Biochemist: The target is a STAS domain-containing protein from Planctomycetia, possibly a single domain of it. The site mixes hydrophobic side chains with glutamates and a few basic residues. How does a minibinder cover the greasy parts without stripping water from charges it cannot pair?

Target: MSRIVVYLEQQAQRADVVFRLHKVTQKSLEELRTSLATNAPVIELDLFNSDYDFNAGLLRKVMATLGELSIDSRIYELPEGETIDTCTFLDKCQISTEVLANILNEADAEFDRQQGE

Starting binder: SASEEAKEEYAQQLYQLLQGMLEEAIEEGQITEEQADAARDKFEEKVRTGPISPATVIQIVPEAIAQ

Structure prediction before any mutation:
Amino acid sequence: MSRIVVYLEQQAQRADVVFRLHKVTQKSLEELRTSLATNAPVIELDLFNSDYDFNAGLLRKVMATLGELSIDSRIYELPEGETIDTCTFLDKCQISTEVLANILNEADAEFDRQQGE
Amino acid sequence: SASEEAKEEYAQQLYQLLQGMLEEAIEEGQITEEQADAARDKFEEKVRTGPISPATVIQIVPEAIAQ
């Protein structure tokens, strides 16, 4: 359904940022440094799959960490089947951290509703 | 319930985004009113079947134009 892609601004190329993201994402320090240096995403995942609880928790932790560090991010929510490279309406897919939180909150509520909890 | 009311309120917010995009597409001659009605129906179906998000809305309008 939705693919979430998170980039950080170039000013995030700091050792403290890389270390904190290493702890949260479990990506290696080298991988994170390379992603930041080449403007590759630090997060790229399909949100709505069997690992939703893990995916949502990861996104919430990453966003909280970036907020604590005052690091700006660039977040995209892509429709199923689209990638950064294929999407011809990418500028419309950019979302804020608040919108991301709303997406996660709605998904939590919908899955609870479907489970009758 | 509170969960159902929350989804309905969120769906209304997303529906307003959809309405703005459809009105623009009609004004620019990219779709007809009938195509816009079909897009609204598709949105309502997606609301009934699972989680919705801005991506739900943003996908619908380009698909309508491609038809």
């Amino acid at each position: 359904m939705s693919r979430i892609v998170v980039y950080l601004e170039q000013q995030a190329q700091r050792a403290d940022v890389v270390f904190r993201l290493h702890k949260v994402t479990q990506k290696s320090l080298e991988e994170l440094r390379t992603s930041l240096a080449t403007n590759a995403p630090v997060i790229e995942l399909d949100l709505f799959n069997s690992d939703y609880d893990f995916n949502a928790g990861l996104l919430r932790k990453v966003m909280a960490t970036l907020g604590e560090l005052s690091i700006d991010s660039r977040i995209y929510e892509l429709p199923e089947g689209e990638t950064i490279d294929t999407c011809t309406f990418l500028d419309k897919c950019q979302i804020s951290t608040e919108v991301l939180a709303n997406i996660l909150n709605e998904a939590d509520a919908e899955f609870d509703r479907q489970q009758g909890e | 319930s509170a969960s159902e009311e929350a989804k309905e309120e969120y769906a209304q917010q997303l529906y307003q985004l959809l309405q703005g995009m459809l009105e623009e597409a009609i004004e620019e001659g990219q779709i007809t009113e009938e195509q816009a009605d079909a897009a609204r129906d598709k949105f309502e179906e997606k609301v009934r079947t699972g989680p919705i998000s801005p991506a739900t809305v943003i996908q619908i309008v380009p698909e309508a134009i491609a038809q």

Structural biologist: All structures and outcomes here come from modelled complexes, not measurements. The binder presents helix 1, helix 3 and the loop before helix 3. Residues numbered 77 and above are the target's; the lower ones we discuss are the binder's. Each variant builds on the best design so far, the incumbent, and is compared with it.

Biochemist: Does Y10D, in helix 1, do anything to binding?

Structural biologist: Yes, it is predicted to weaken it greatly. Y10 rests against E106, whereas the variant cannot be placed reliably. Aspartate probably sacrifices packing and repels that glutamate.

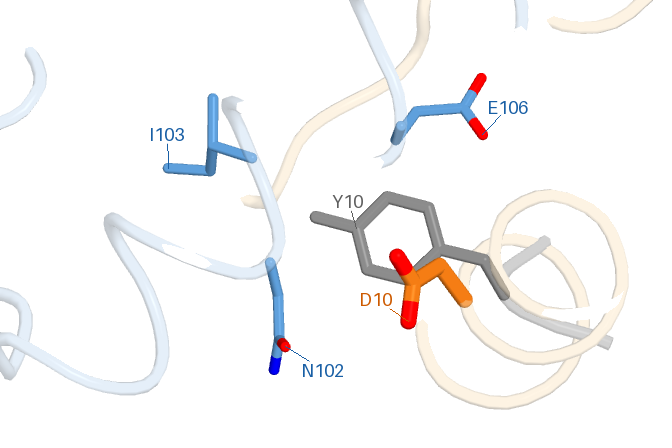
Y10D overlaid on the earlier pose near N102, I103 and E106, with the old side chain gray, the new orange and target residues blue. Dashes in these pictures mark polar contacts in a single prediction; the description keeps to bonds found in a majority of the models.

Biochemist: If we introduce L17K in the same helix, should we expect improvement?

Structural biologist: Yes, improvement is expected, and it becomes the incumbent. Neither residue touches the target consistently, while K7 loses E106 and P54 loses V99, so the contacts don't explain the gain.

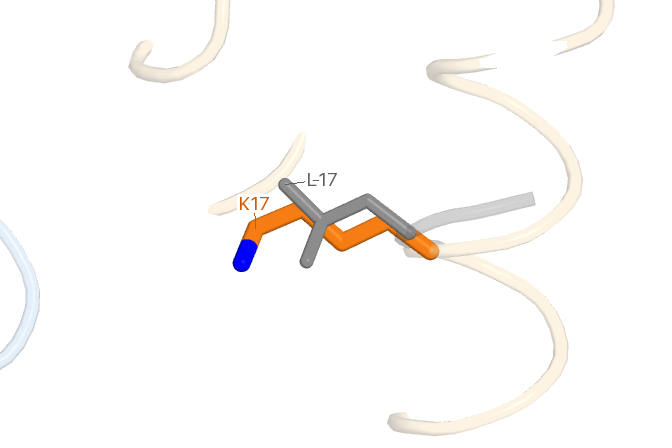
L17K, with no target residue near enough to draw.

Biochemist: Should Q59N, in helix 3, bind worse than the incumbent?

Structural biologist: Yes, far worse in the prediction. Q59 lies against P79; with the shorter amide, no dependable pose emerges. So small a contact hardly explains that.

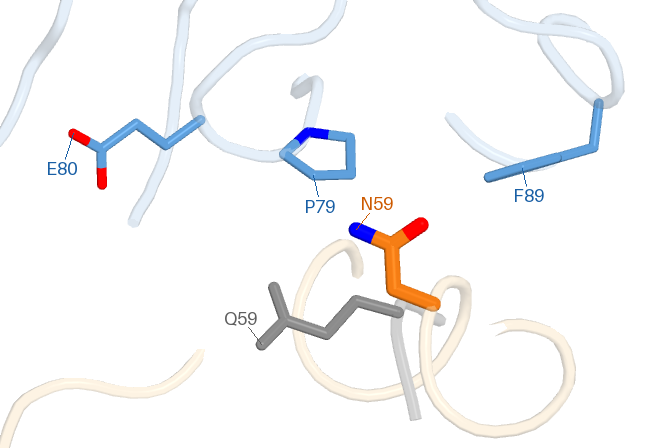
Q59N with target P79, E80 and F89.

Biochemist: Does S3R, early in helix 1, affect binding?

Structural biologist: Yes, predicted binding weakens. Serine hydrogen-bonds to R113 through both backbone and side chain; arginine keeps only the backbone bond, and may be unwelcome beside another positive charge.

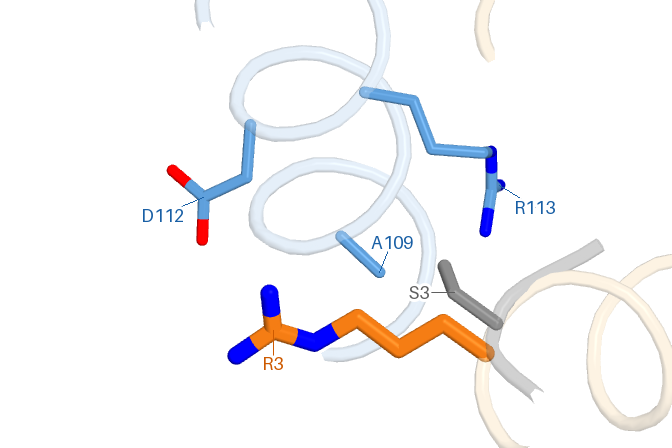
S3R with target A109, D112 and R113.

Biochemist: Would K7H, a turn along, improve things?

Structural biologist: No, expect a decline. K7 forms a salt bridge with E110 and lies against R113; histidine hydrogen-bonds to E106 instead, and S3 lets go of R113. Despite new contacts elsewhere, a shorter, mostly neutral side chain seems less suited to these glutamates.

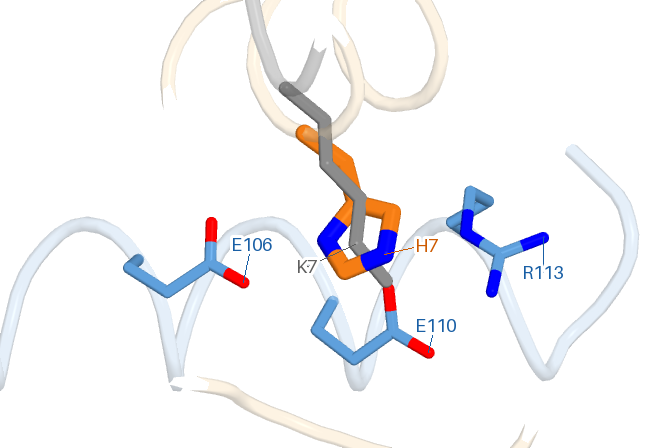
K7H with target E106, E110 and R113.

Biochemist: Should P62K, in helix 3, bind worse?

Structural biologist: No, it should bind better, and we keep it. Lysine retains proline's contact with F89 and adds a salt bridge to E82. Meanwhile Y10 reaches N102, M21 meets F89 and K17 hydrogen-bonds to the K92 backbone, though the S3–R113 and K7–E110 links disappear. Removing a helical proline may itself help.

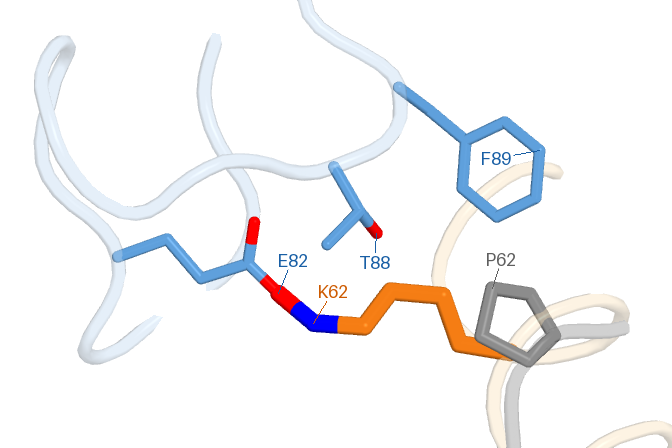
P62K with target E82, T88 and F89.

Biochemist: Does P51D, in the loop, change anything?

Structural biologist: Yes, modelled binding is much weaker. Proline nestles against E106, A107 and E110; aspartate makes no lasting contact. Charge repulsion and a looser loop are plausible causes.

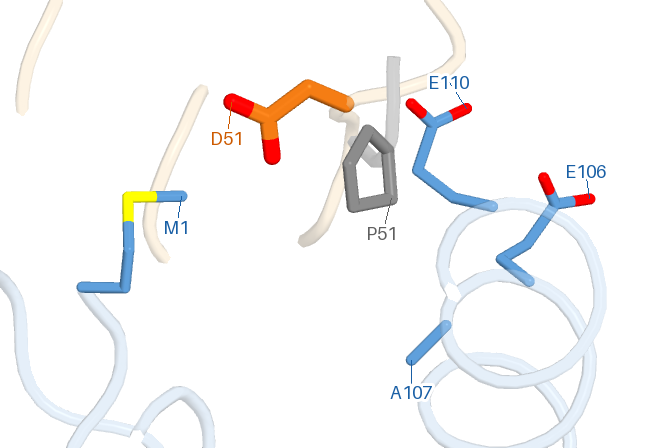
P51D with target E106, A107 and E110.

Biochemist: Should we expect a gain from Y10F?

Structural biologist: Yes, a gain is expected, giving a new incumbent. The ring keeps N102 and E106 and also reaches V99, although P51 leaves A107. Without its hydroxyl, it may fit that partly hydrophobic surface better.

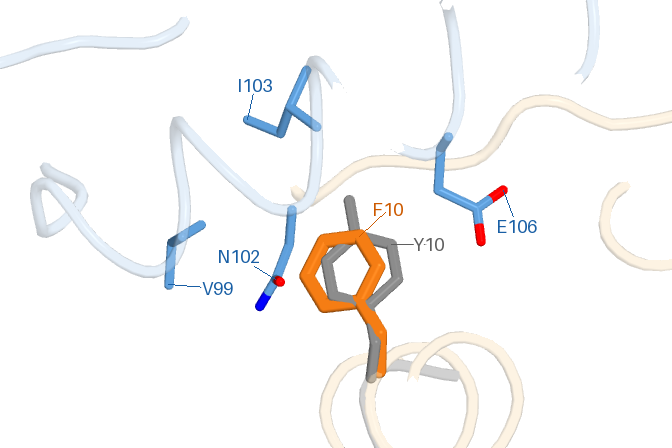
Y10F with target V99, N102, I103 and E106.

Biochemist: Should Q59E bind worse than that?

Structural biologist: No, the prediction is about the same, so the incumbent stays. Glutamine now only grazes P79; glutamate sits closer, to no evident benefit.

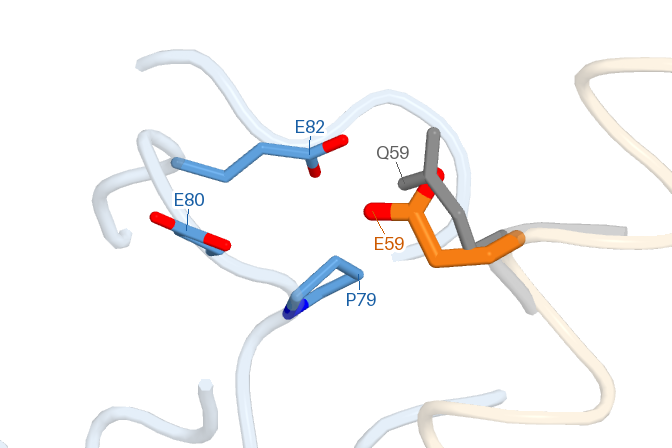
Q59E with target P79, E80 and E82.

Biochemist: Does F10I make any difference?

Structural biologist: Yes, it sharply weakens predicted binding. Isoleucine keeps N102 but loses V99 and E106, and P51 also slips off E106. Hydrophobicity alone seems insufficient without the ring's reach and flat face.

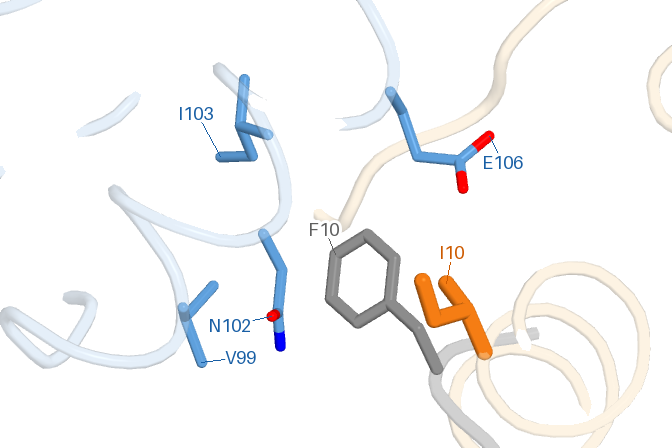
F10I with target V99, N102, I103 and E106.

Biochemist: Would K62S improve the binder?

Structural biologist: No, expect no meaningful change. Serine gives up the E82 salt bridge and merely brushes F89, while loop contacts rearrange. That bridge apparently matters little, or the loop compensates.

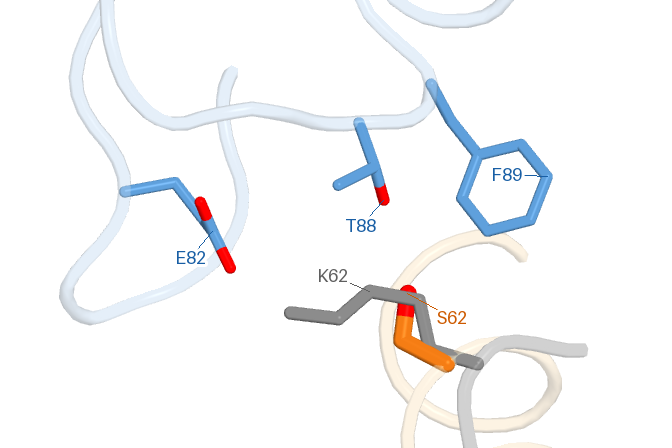
K62S with target E82, T88 and F89.

Biochemist: Should Q59N bind worse when made on the present incumbent?

Structural biologist: No, this time it should bind about the same. Both amides only skim P79. The earlier collapse may reflect a less settled complex rather than a need for glutamine.

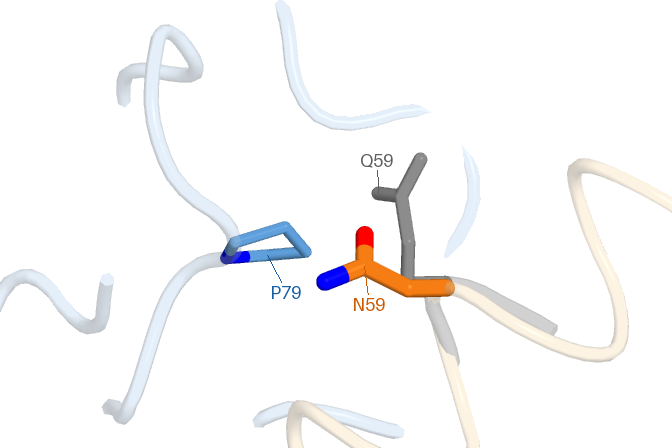
Q59N with target P79.

Biochemist: Does K62N do anything to binding?

Structural biologist: Not really, it is predicted to be neutral. Asparagine keeps F89 but loses E82. K17 and M21 lose their contacts, while new ones form, including K7 with E110. Again, lysine looks dispensable here.

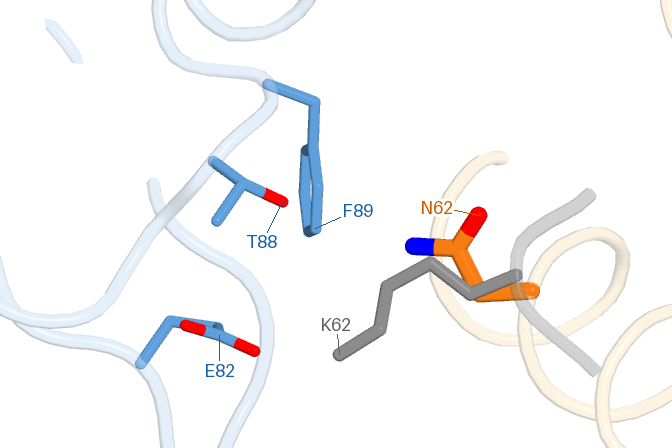
K62N with target E82, T88 and F89.

Biochemist: If we introduce A55F in helix 3, should binding improve?

Structural biologist: No, expect a steep decline. Alanine sits against E77 and hydrogen-bonds to it through the backbone. Phenylalanine preserves that and adds P79, but I58 loses P79. Despite extra contacts with E106 elsewhere, the bulk probably disturbs a close fit.

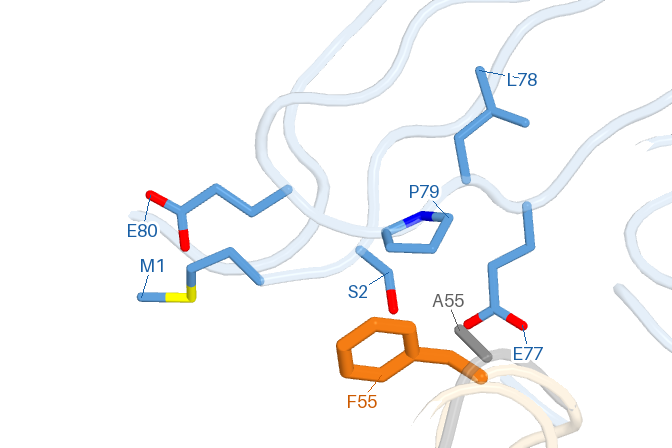
A55F with target E77, L78, P79 and E80.

Biochemist: Should I58E, a turn further on, bind worse?

Structural biologist: Yes, it should be worse. Isoleucine fits among P79, F89, K92 and C93; glutamate keeps only F89 and C93, and K62 loses F89. Partly burying a charge there is probably costly.

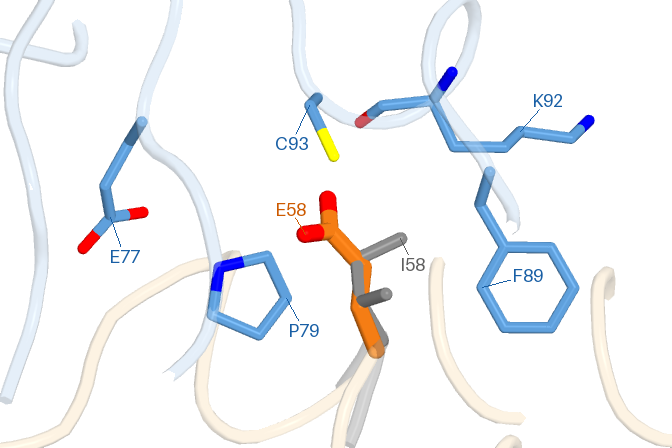
I58E with target P79, F89, K92 and C93.

Biochemist: Does Q59R alter binding?

Structural biologist: Not really, by the prediction. Arginine brushes E80 as well as P79 but forms no salt bridge, consistent with a peripheral position.

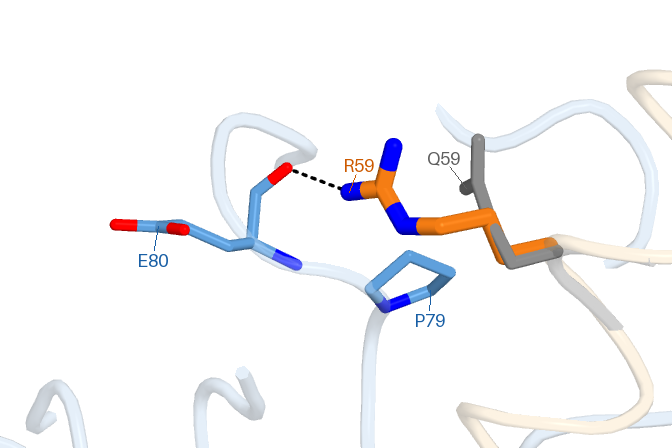
Q59R with target P79 and E80.

Biochemist: Should we expect A55I to help?

Structural biologist: No, a decline is expected, though milder than with phenylalanine. Isoleucine keeps E77 and adds L78 and P79, yet I58 again comes off P79. More contact at 55 seems to cost the fit nearby.

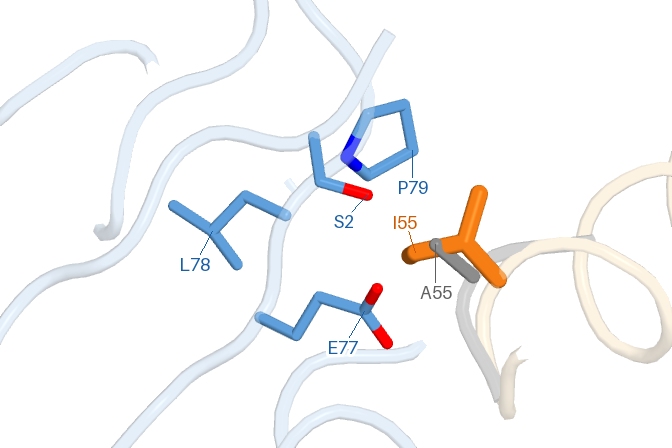
A55I with target E77, L78 and P79.

Biochemist: Should K7R bind worse than the incumbent?

Structural biologist: No, it should bind better, and it is carried forward. Lysine by now only leans on E106; arginine adds a salt bridge, and I52 gains packing and a backbone hydrogen bond with that same glutamate. The guanidinium's reach and broad hydrogen-bonding edge may favor this pairing.

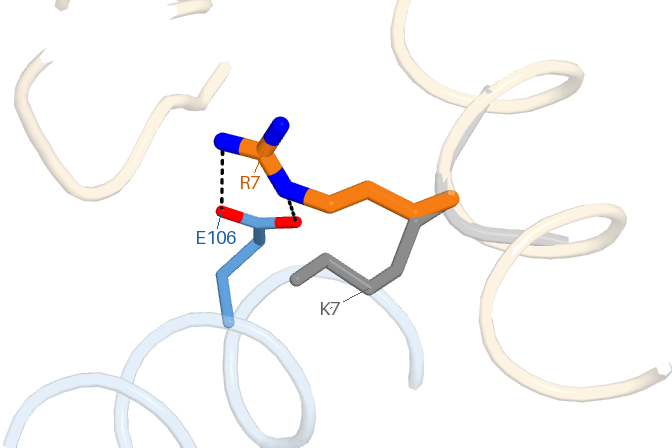
K7R with target E106.

Biochemist: Which design is best overall?

Structural biologist: The one combining K7R, F10 from Y10F, L17K and P62K. It has a confidently modelled interface and is predicted to bind far better than the start.

Final binder: SASEEAREEFAQQLYQKLQGMLEEAIEEGQITEEQADAARDKFEEKVRTGPISPATVIQIVKEAIAQ

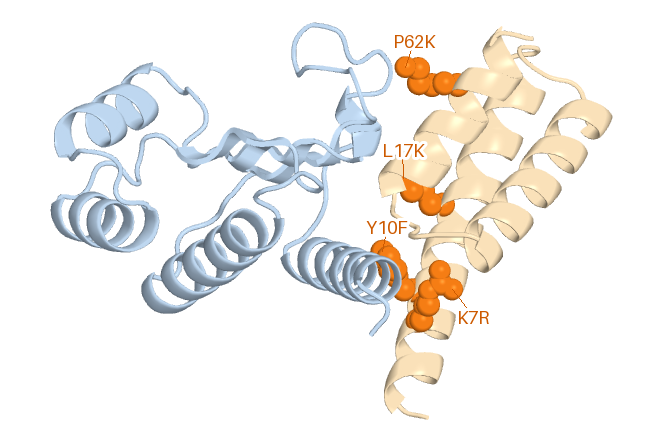
The final complex, with the target pale blue, the binder pale orange and side chains differing from the start as orange spheres.

Biochemist: So what does this target want?

Structural biologist: The predictions favor arginine at 7 to pair with E106, an aromatic ring at 10, preferably phenylalanine, and proline at 51 against E106 and E110. They favor a small residue at 55 beside E77, and a hydrophobic one at 58 among P79, F89, K92 and C93.

Lysine is favored over leucine at 17, where it eventually reaches the K92 backbone. S53 hydrogen-bonding to E77, P54 against I95, V99 and I103, and M21, E24 and I65 around F89 and K92 complete the modelled interface, though none was varied. Position 62 accepts lysine, serine or asparagine, and 59 is tolerant in the later designs.

The predictions disfavor acids at 10, 51 and 58, bulk at 55, isoleucine at 10, histidine at 7 and arginine at 3.